Biochemist: The target is the transcription regulator TrmB N-terminal domain-containing protein from unclassified Candidatus Bathyarchaeota.

Target sequence: MSLGELQSLINAPELGADDLMRCTLGVKTAEVEAYCALSGLGKTTVQEVAERLDKSRPTTQRLLQSLVEKGLATREEELIGLGGYKFIYQAVPPDRLKASIKVMLDRWYSRMVEELEGLPKKIEEMGCPRRFSRSSGTSRSPRA

Starting minibinder sequence: SPIDEFIDAFFKLDKPMITFVLIEEGGDSEEARRRARRARRRAARLRRRAQRARSREELLRVLREGLRFMERLRRRIQQ

Modelled complex:
């Protein structure tokens, strides 16, 4: 999956890109936007990403840190003189995300096969679910 | 209810699978968008039928149909 394909999916909510990223990678829309900005910038700083996103530096810092925690970005320290450090961020390539998404979708599918095979027994264990109305076809709200 | 929770979990992945197939098939073409809209409408109809099922047998039939639909999407992803 290329960066352009990812950006196109973000801009087409009917395709469910947010659902894909959220369900398989655990990211929110703002994090997807930060990932795309970072991918386009290459190795860069929180300040450059914040300018690209038109967001505050503290907000952007939280987004980039979340991406690192979720394995969607890497962070390196770069010394600035002897007075401190700055962090350099880089996005994980989109092609590697595609492979991860495929693995998670295969796992999810396999889990659903197992759940469906077990469902008749689970329904039996629940007894008589009220949802399955039998002979009455009961109206909940007679008349009134 | 436990059954409604199962139905919601069961259909949670249909949109992500449809999206991934479209990424594999070329992303943002108009043809791909039309296919996605049709597939999403079918998934939504299956979900509603499951939510409205009036018997155990009807629910299982609808969910098996949903599984076959998801299996077809999975096969396309593996290509």
């Amino acid at each position: 999956m290329s960066l352009g394909e990812l950006q196109s999916l973000i801009n087409a909510p009917e395709l469910g890109a947010d659902d894909l990223m959220r369900c398989t990678l655990g990211v929110k829309t703002a994090e997807v936007e930060a990932y795309c900005a970072l991918s386009g910038l290459g190795k860069t700083t929180v300040q450059e990403v914040a300018e690209r996103l038109d967001k505050s530096r503290p907000t952007t810092q939280r987004l980039l840190q979340s991406l690192v925690e979720k394995g969607l970005a890497t962070r390196e320290e770069e010394l600035i003189g002897l007075g401190g450090y700055k962090f350099i961020y880089q996005a994980v390539p989109p092609d590697r995300l595609k492979a991860s998404i495929k693995v998670m979708l295969d796992r999810w599918y396999s889990r659903m096969v197992e759940e469906l095979e077990g469902l008749p027994k689970k329904i039996e264990e629940m007894g008589c679910p009220r949802r399955f109305s039998r002979s009455s076809g009961t109206s909940r709200s007679p008349r009134a | 209810s436990p059954i409604d929770e199962f139905i919601d979990a069961f259909f949670k992945l249909d949109k992500p699978m449809i999206t991934f197939v479209l990424i594999e098939e070329g992303g943002d073409s108009e043809e791909a968008r039309r296919r996605a809209r049709r597939a999403r409408r079918r998934a939504a109809r299956l979900r509603r039928r499951a939510q409205r099922a009036r018997s155990r047998e009807e629910l299982l039939r609808v969910l098996r149909e949903g599984l076959r639909f998801m299996e077809r999407l999975r096969r396309r992803i593996q290509q």

Structural biologist: Every structure here is predicted, and every binding outcome is inferred from those predictions rather than measured.

Biochemist: If the binder carries Lys15Tyr/Arg40Lys/Met70Leu, does its binding get stronger?

Structural biologist: No, it is predicted to weaken sharply. In the starting binder, Lys15 grazes target Leu15 and Asp19, Arg40 hydrogen-bonds to the backbone of target Glu14, and Met70 rests on target Tyr109. The variant cannot be placed reliably on the target, and no single mutation can be blamed. The starting design remains the template, the best so far and the basis for the next round.

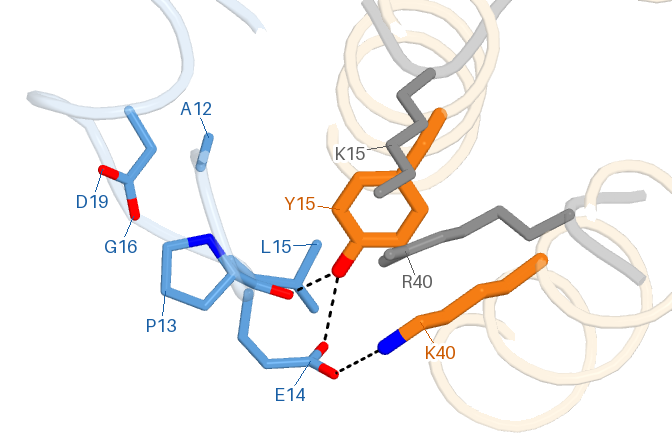
Arg40Lys and Lys15Tyr, with old side chains gray, new ones orange, and target residues including Glu14, Leu15 and Asp19 blue. Each close-up shows one of several predicted models, with close polar atoms joined by dashes; the text counts only contacts that most of the models share.

Biochemist: If Gln51Trp goes in, is the complex more or less stable?

Structural biologist: About equally stable in the prediction, so the template stays. Binder residue 51, in helix 2, hydrogen-bonds to target Arg131 before and after. That bond uses the binder's backbone, which probably explains why the side chain matters little.

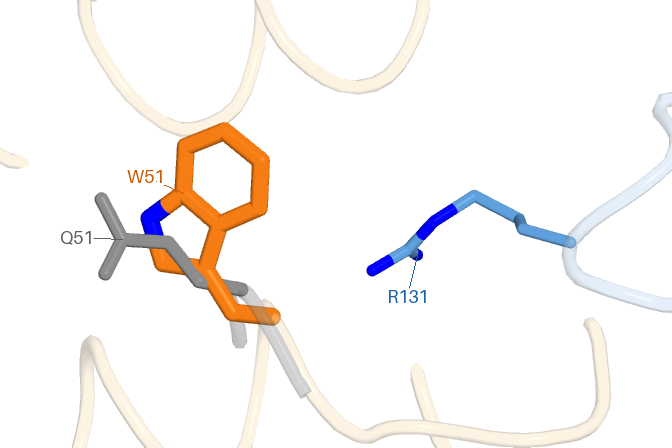
Gln51Trp beside target Arg131.

Biochemist: What is the net effect of Arg52Lys/Leu59Met/Arg74Pro?

Structural biologist: A large predicted loss in binding. Binder Arg52 has no steady partner, while Leu59 and Arg74 in helix 3 lie against target Phe132 and Tyr109, respectively. The variant has no dependable docking. Proline may disrupt helix 3, though its effect is not isolated.

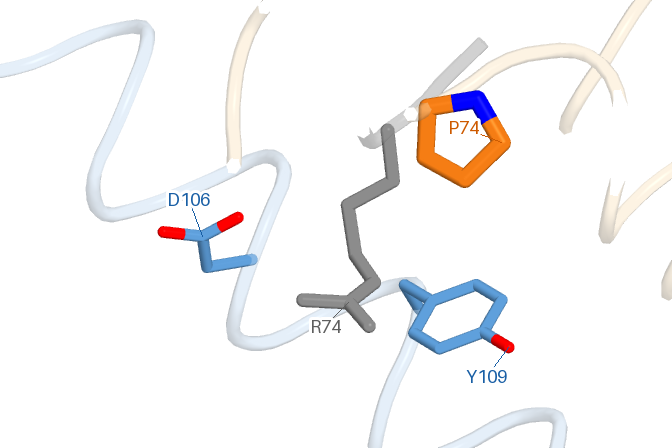
Arg74Pro, overlaid on the template's pose, with target Asp106 and Tyr109.

Biochemist: How does Phe6Met/Ile23Met/Leu60Phe fare against the template?

Structural biologist: It is predicted to fare far worse. In the template, binder Phe6 meets target Glu115 and Leu119, binder Ile23 meets target Met1 and Leu9, and binder Leu60 meets target Leu119 and Pro120. The replacements are all hydrophobic, so shape may be the problem, but the modelled complex is too uncertain to tell.

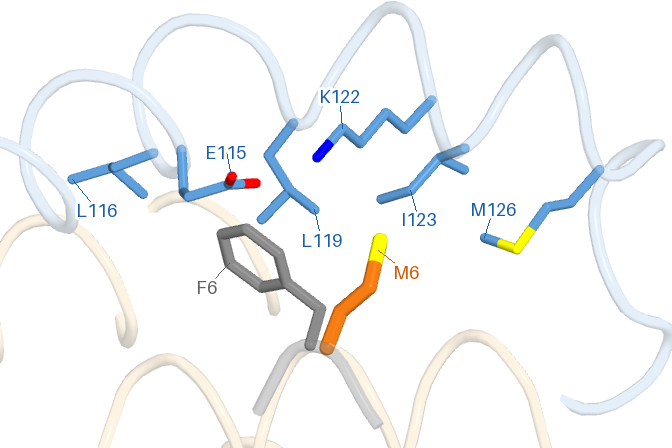
Phe6Met with target residues including Glu115, Leu116 and Leu119.

Biochemist: With Lys12Leu, does the binder hold on more firmly?

Structural biologist: Yes, much more firmly by prediction, and this becomes the template. Binder Lys12, in helix 1, only brushes target Cys23 and Trp108, whereas leucine nestles against target Leu9, Ile10 and Trp108. That nonpolar patch probably suits leucine better than a charged side chain. Binder Lys15 also gains hydrogen bonds to the target backbone at Ile10 and Ala12, although binder Pro16 and Ile23 give up some packing.

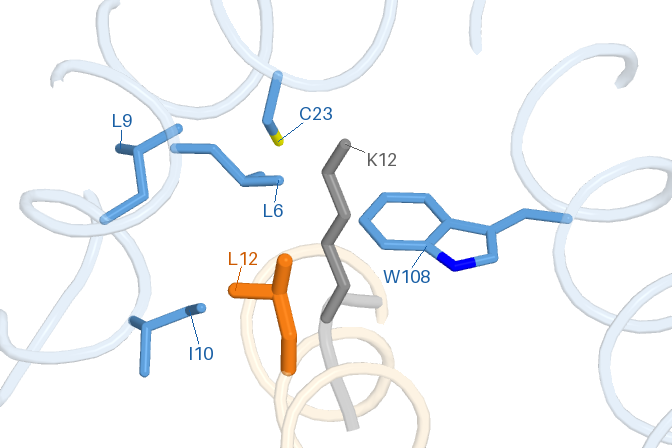
Lys12Leu with target Leu6, Leu9, Ile10, Cys23 and Trp108.

Biochemist: Does Ser1Asn/Leu13Phe/Arg54Phe make binding stronger?

Structural biologist: No, predicted binding weakens. Binder positions 1 and 54 sit in loops and at most skim the target. Binder Leu13 touches target Trp108 and Tyr109, but phenylalanine keeps only Trp108, and neighbouring binder Leu12 loses target Leu9 and Trp108. Disturbing that patch may be the cost, though the mutation responsible is unclear.

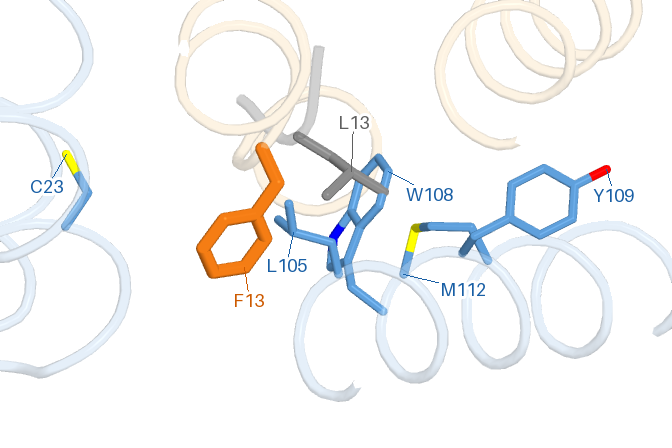
Leu13Phe with target residues including Trp108 and Tyr109.

Biochemist: Is the complex more or less stable with Gln78Arg?

Structural biologist: Much less stable, as modelled. Binder Gln78, at the end of helix 3, lightly touches target Lys102 and Asp106, and arginine makes no lasting contact. Repulsion from that lysine is conceivable, but the contacts do not explain so large a drop.

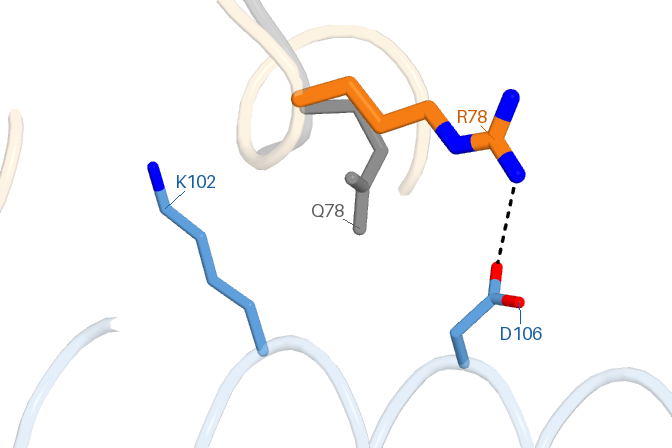
Gln78Arg with target Lys102 and Asp106.

Biochemist: What is the net effect of putting Arg56Glu into the template?

Structural biologist: A net loss in predicted binding. Binder Arg56, in helix 3, lies against target Ile123 and Phe132 and forms a salt bridge with target Glu124. Glutamate retains only the Ile123 contact. Reversing the charge removes the bridge and probably leaves two acids uncomfortably close.

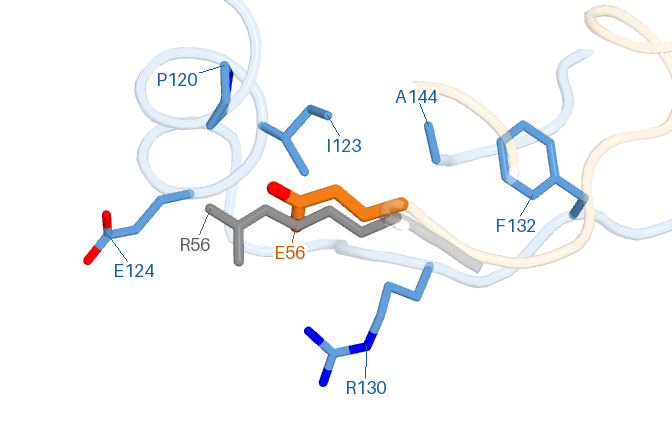
Arg56Glu with target residues including Ile123, Glu124 and Phe132.

Biochemist: Does Asp8Asn give a firmer hold?

Structural biologist: No, the computed hold is less firm. Binder Asp8, in helix 1, has no regular partner. Asparagine drops the charge and just reaches target Ile10, which binder Lys15 now also leans on. These small additions do not account for the decline.

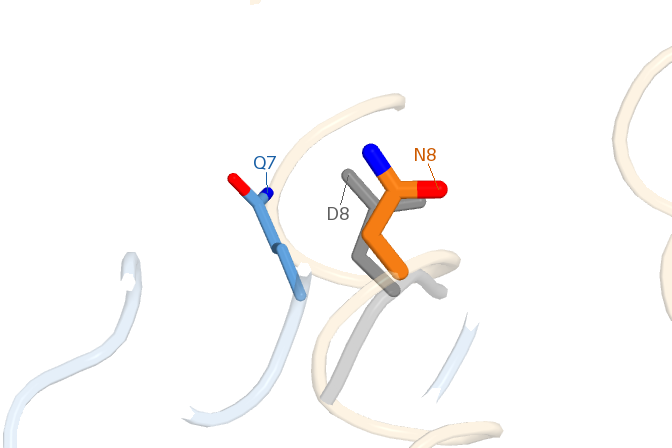
Asp8Asn with target Gln7.

Biochemist: If the binder carries Leu59Ala, does binding strengthen?

Structural biologist: No, it is expected to weaken. Binder Leu59 rests on target Phe132, which alanine seems too short to reach. The binder shifts, bringing its Phe6 and Ala9 onto target Met112 while its Leu12 leaves target Leu9 and its Pro16 leaves target Leu15. On this template, the trade appears unfavourable.

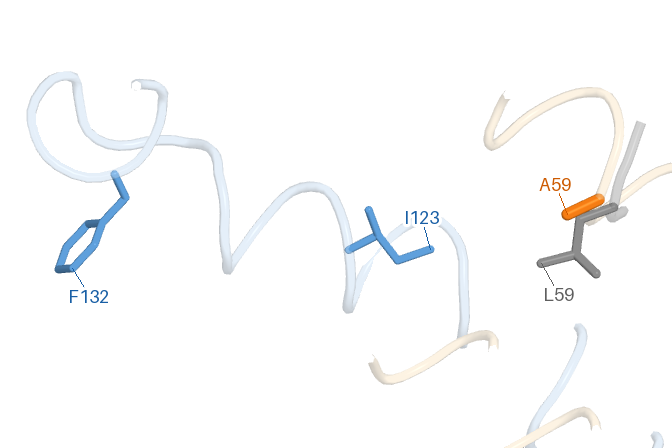
Leu59Ala with target Ile123 and Phe132.

Biochemist: If Ile23Met/Glu24Asp/Glu71Trp goes in, is the complex more or less stable?

Structural biologist: Far less stable, the prediction says. In the template, binder Ile23 touches target Ala17, binder Glu24 makes a salt bridge with target Lys98, and binder Glu71 lies along target Tyr109. The shorter aspartate could strain the bridge, or tryptophan could crowd the tyrosine, but without a trustworthy pose these are guesses.

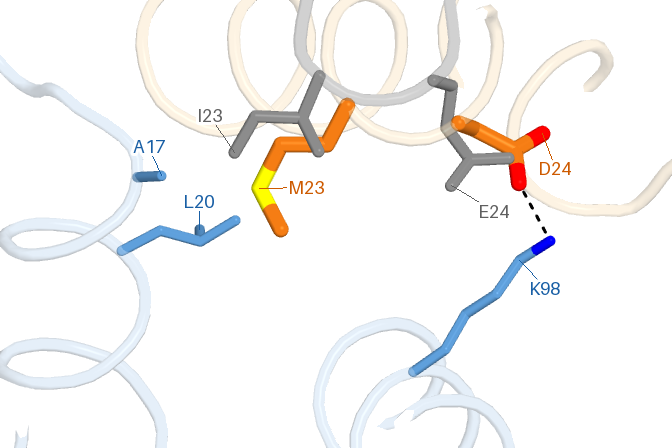
Ile23Met and Glu24Asp with target Ala17, Leu20 and Lys98.

Biochemist: What is the net effect of Asp8Asn/Pro16Leu/Leu59Ala?

Structural biologist: A large gain in predicted binding, and all three join Lys12Leu in the template. At binder position 16, leucine keeps proline's contacts with target Leu15, Cys23 and Trp108, and exchanges target Leu105 for Leu20. Binder Asn8 settles against target Ile10, while Ala59 again lacks a partner.

Leucine plausibly fills this hydrophobic site better, and it restores a backbone NH to helix 1. Since the other two mutations each hurt alone, Pro16Leu is the likely driver, but it is not tested separately and the combination may matter.

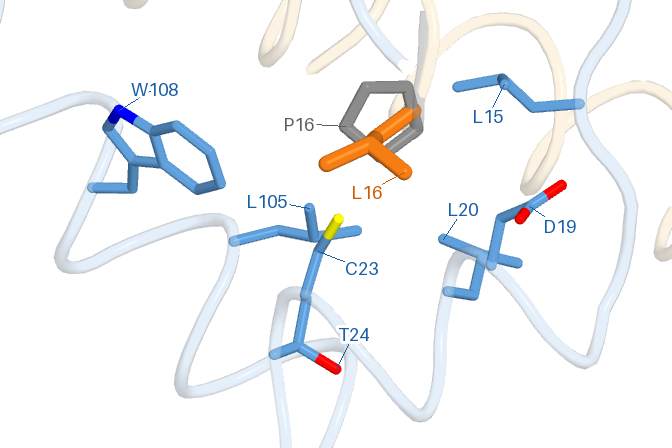
Pro16Leu with target residues including Leu15, Leu20, Cys23 and Trp108.

Biochemist: How does Leu13Phe alone fare against this template?

Structural biologist: About equally in the prediction, so it is not kept. The ring preserves leucine's contacts with target Trp108 and Tyr109 and adds Leu105, while binder Ala9 loses target Met112. There seems to be room for a larger hydrophobic residue here, but little reward.

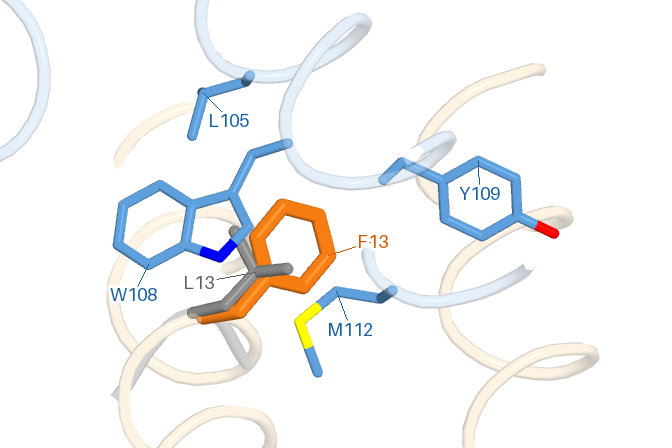
Leu13Phe with target Leu105, Trp108, Tyr109 and Met112.

Biochemist: With Thr19Ile, does the binder grip more firmly?

Structural biologist: No, far less firmly, as predicted. Binder Thr19, in helix 1, hydrogen-bonds to the backbone of target Leu15 and fits against target Leu15, Gly16 and Leu20. The variant finds no convincing placement. Isoleucine is also branched but is bulkier and has no hydroxyl, so a lost bond, crowding or both may be responsible.

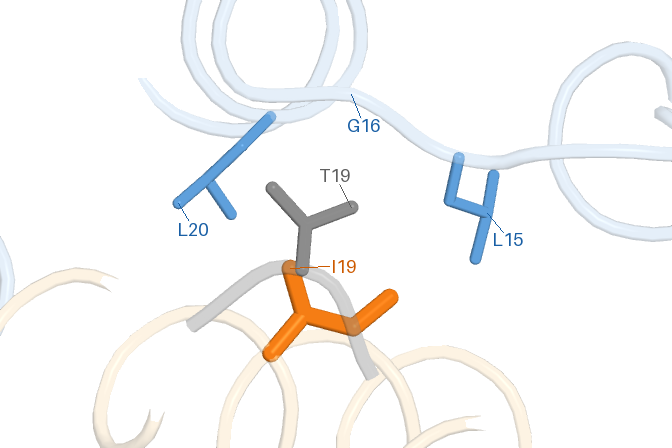
Thr19Ile with target Leu15, Gly16 and Leu20.

Biochemist: Does binding get stronger with Phe6Leu/Phe10Leu/Lys15Asn?

Structural biologist: No, modelled binding weakens. Both leucines keep the rings' partners: target Met112, Glu115 and Leu116 for binder position 6, and Met112 for position 10. Binder Asn15 still touches target Leu15 but lacks lysine's hydrogen bonds to the target backbone at Leu9, Ile10 and Ala12. Its shorter reach is a plausible cause, though the smaller hydrophobic side chains may contribute.

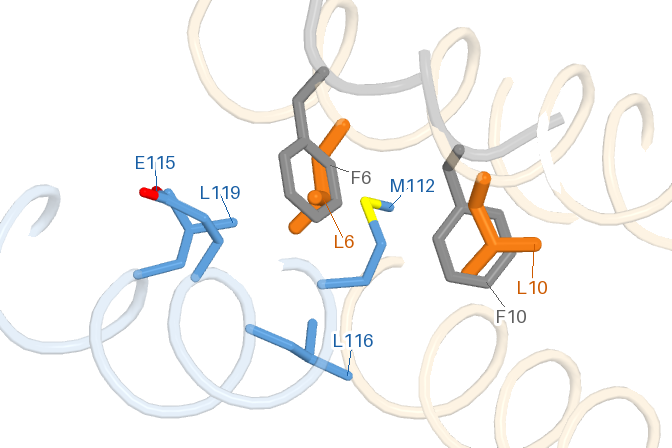
Phe6Leu and Phe10Leu with target Met112, Glu115, Leu116 and Leu119.

Biochemist: Does Phe6Ser/Phe10Tyr/Leu63Phe make the complex more or less stable?

Structural biologist: Less stable, by prediction. Binder Tyr10 and Phe63 maintain the contacts with target Met112 and Leu116, respectively. Binder Ser6, however, loses target Glu115 and Leu116 and scarcely reaches Met112. A small polar residue probably covers this surface poorly, although the other mutations may share the blame.

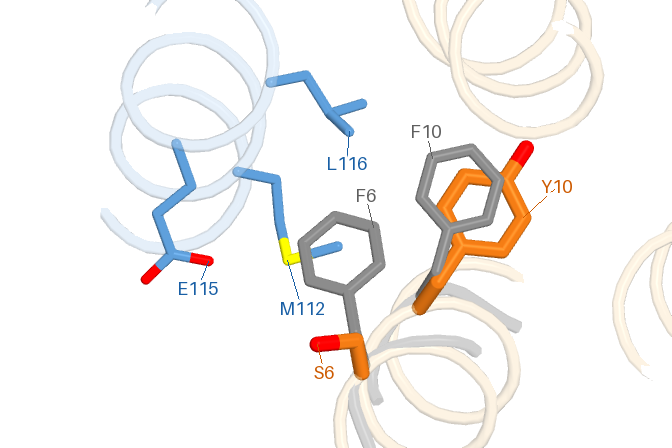
Phe6Ser and Phe10Tyr with target Met112, Glu115 and Leu116.

Biochemist: What is the net effect of Leu12Pro/Leu67Arg/Gln78Arg?

Structural biologist: A large computed loss in binding. Binder Pro12 keeps target Trp108 and swaps target Leu9 for Leu6, but may distort helix 1. Binder Arg67 hydrogen-bonds to target Tyr109, yet brings a charge against target Val113 and Leu116, where leucine looks the better match. Binder Arg78 loses glutamine's hydrogen bond to the backbone of target Lys102. Gln78Arg is harmful alone on an earlier template, so the others' share is uncertain.

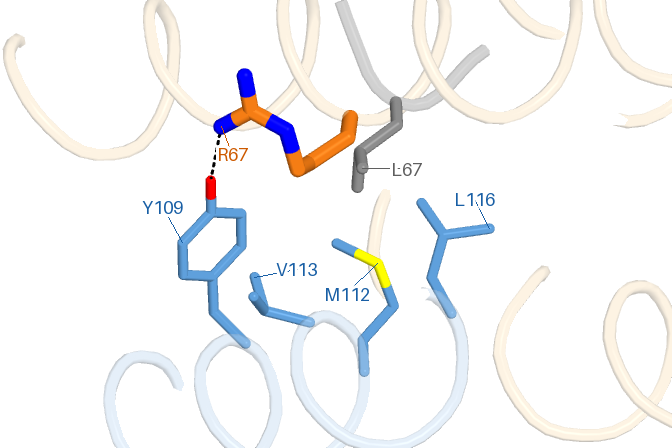
Leu67Arg with target Tyr109, Met112, Val113 and Leu116.

Biochemist: Briefly, how does Phe20Leu fare?

Structural biologist: It is predicted to fare about equally, and the template stays. Binder Phe20, in helix 1, sits among target Leu20, Lys98, Ile101, Lys102 and Leu105. Leucine keeps all but Ile101, and binder Glu24 gains a salt bridge with target Lys102. Hydrophobic bulk seems sufficient here without an aromatic ring.

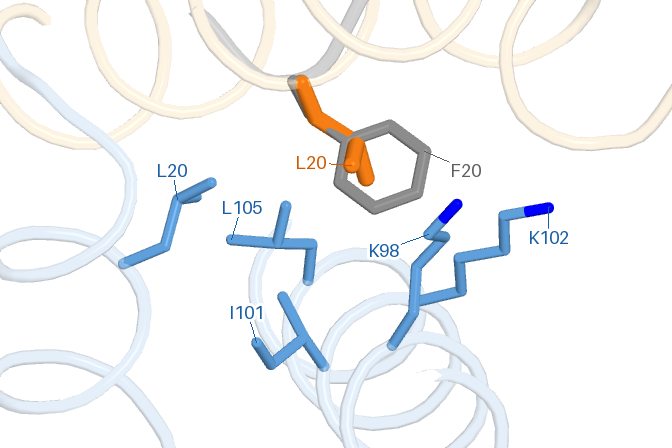
Phe20Leu with target Leu20, Lys98, Ile101, Lys102 and Leu105.

Biochemist: With Lys15Met/Met70Leu/Ile77Glu, is the hold any firmer?

Structural biologist: No, the predicted hold is much looser. Methionine cannot replace binder Lys15's hydrogen bonds to the target backbone. In the template's helix 3, Met70 rests on target Tyr109, and Ile77 skims target Lys102 and Leu105. Losing the lysine may matter, but no reliable complex emerges and the three effects cannot be separated.

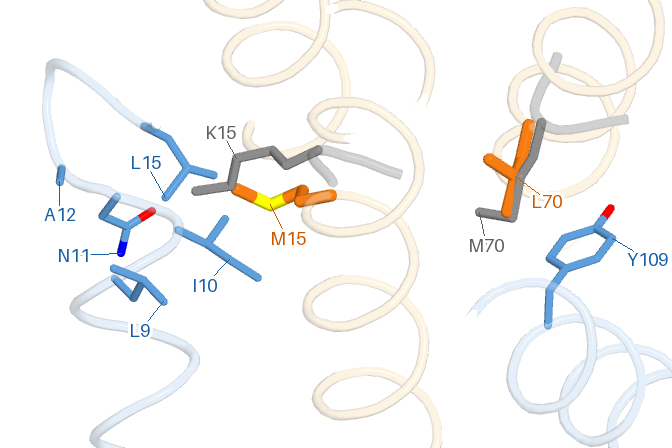
Lys15Met and Met70Leu with target residues including Leu9, Ile10, Ala12 and Tyr109.

Biochemist: Which design comes out best overall?

Structural biologist: The one carrying Asp8Asn/Lys12Leu/Pro16Leu/Leu59Ala. It has a confidently modelled interface and is predicted to bind far better than the start.

Final sequence: SPIDEFINAFFLLDKLMITFVLIEEGGDSEEARRRARRARRRAARLRRRAQRARSREEALRVLREGLRFMERLRRRIQQ

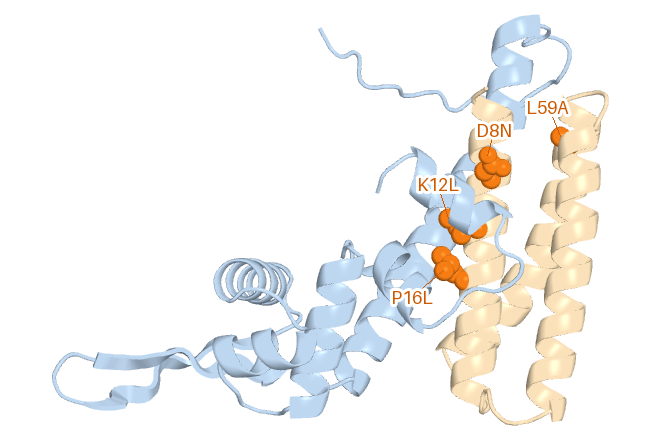
The whole final complex, with the target pale blue, the binder pale orange and the side chains that differ from the start as orange spheres.

Biochemist: So what does this target want from a binder?

Structural biologist: The predictions favour a hydrophobic face on binder helix 1. Leucine at 12, against target Leu9 and Trp108, has the clearest support, and leucine at 16, against target Leu15, Leu20, Cys23 and Trp108, is favoured in combination. Binder positions 13 and 20 accept leucine or phenylalanine in the final design, while binder Phe6 and Phe10 cover target Met112. From helix 3, binder Leu60, Leu63, Leu67 and Met70 continue the nonpolar surface along target Tyr109, Val113, Leu116 and Leu119.

Around that core, they favour specific polar partners: binder Thr19 and probably Lys15 for hydrogen bonds to the target backbone, glutamine over arginine at 78, and arginine over glutamate at 56. Binder Glu24, Arg40 and Arg74 pair with target Lys98, Glu14 and Asp106, respectively.

They argue against isoleucine at binder position 19 and, on evidence from combined mutations only, against proline within the helices, a small polar residue at 6 or a charge at 67.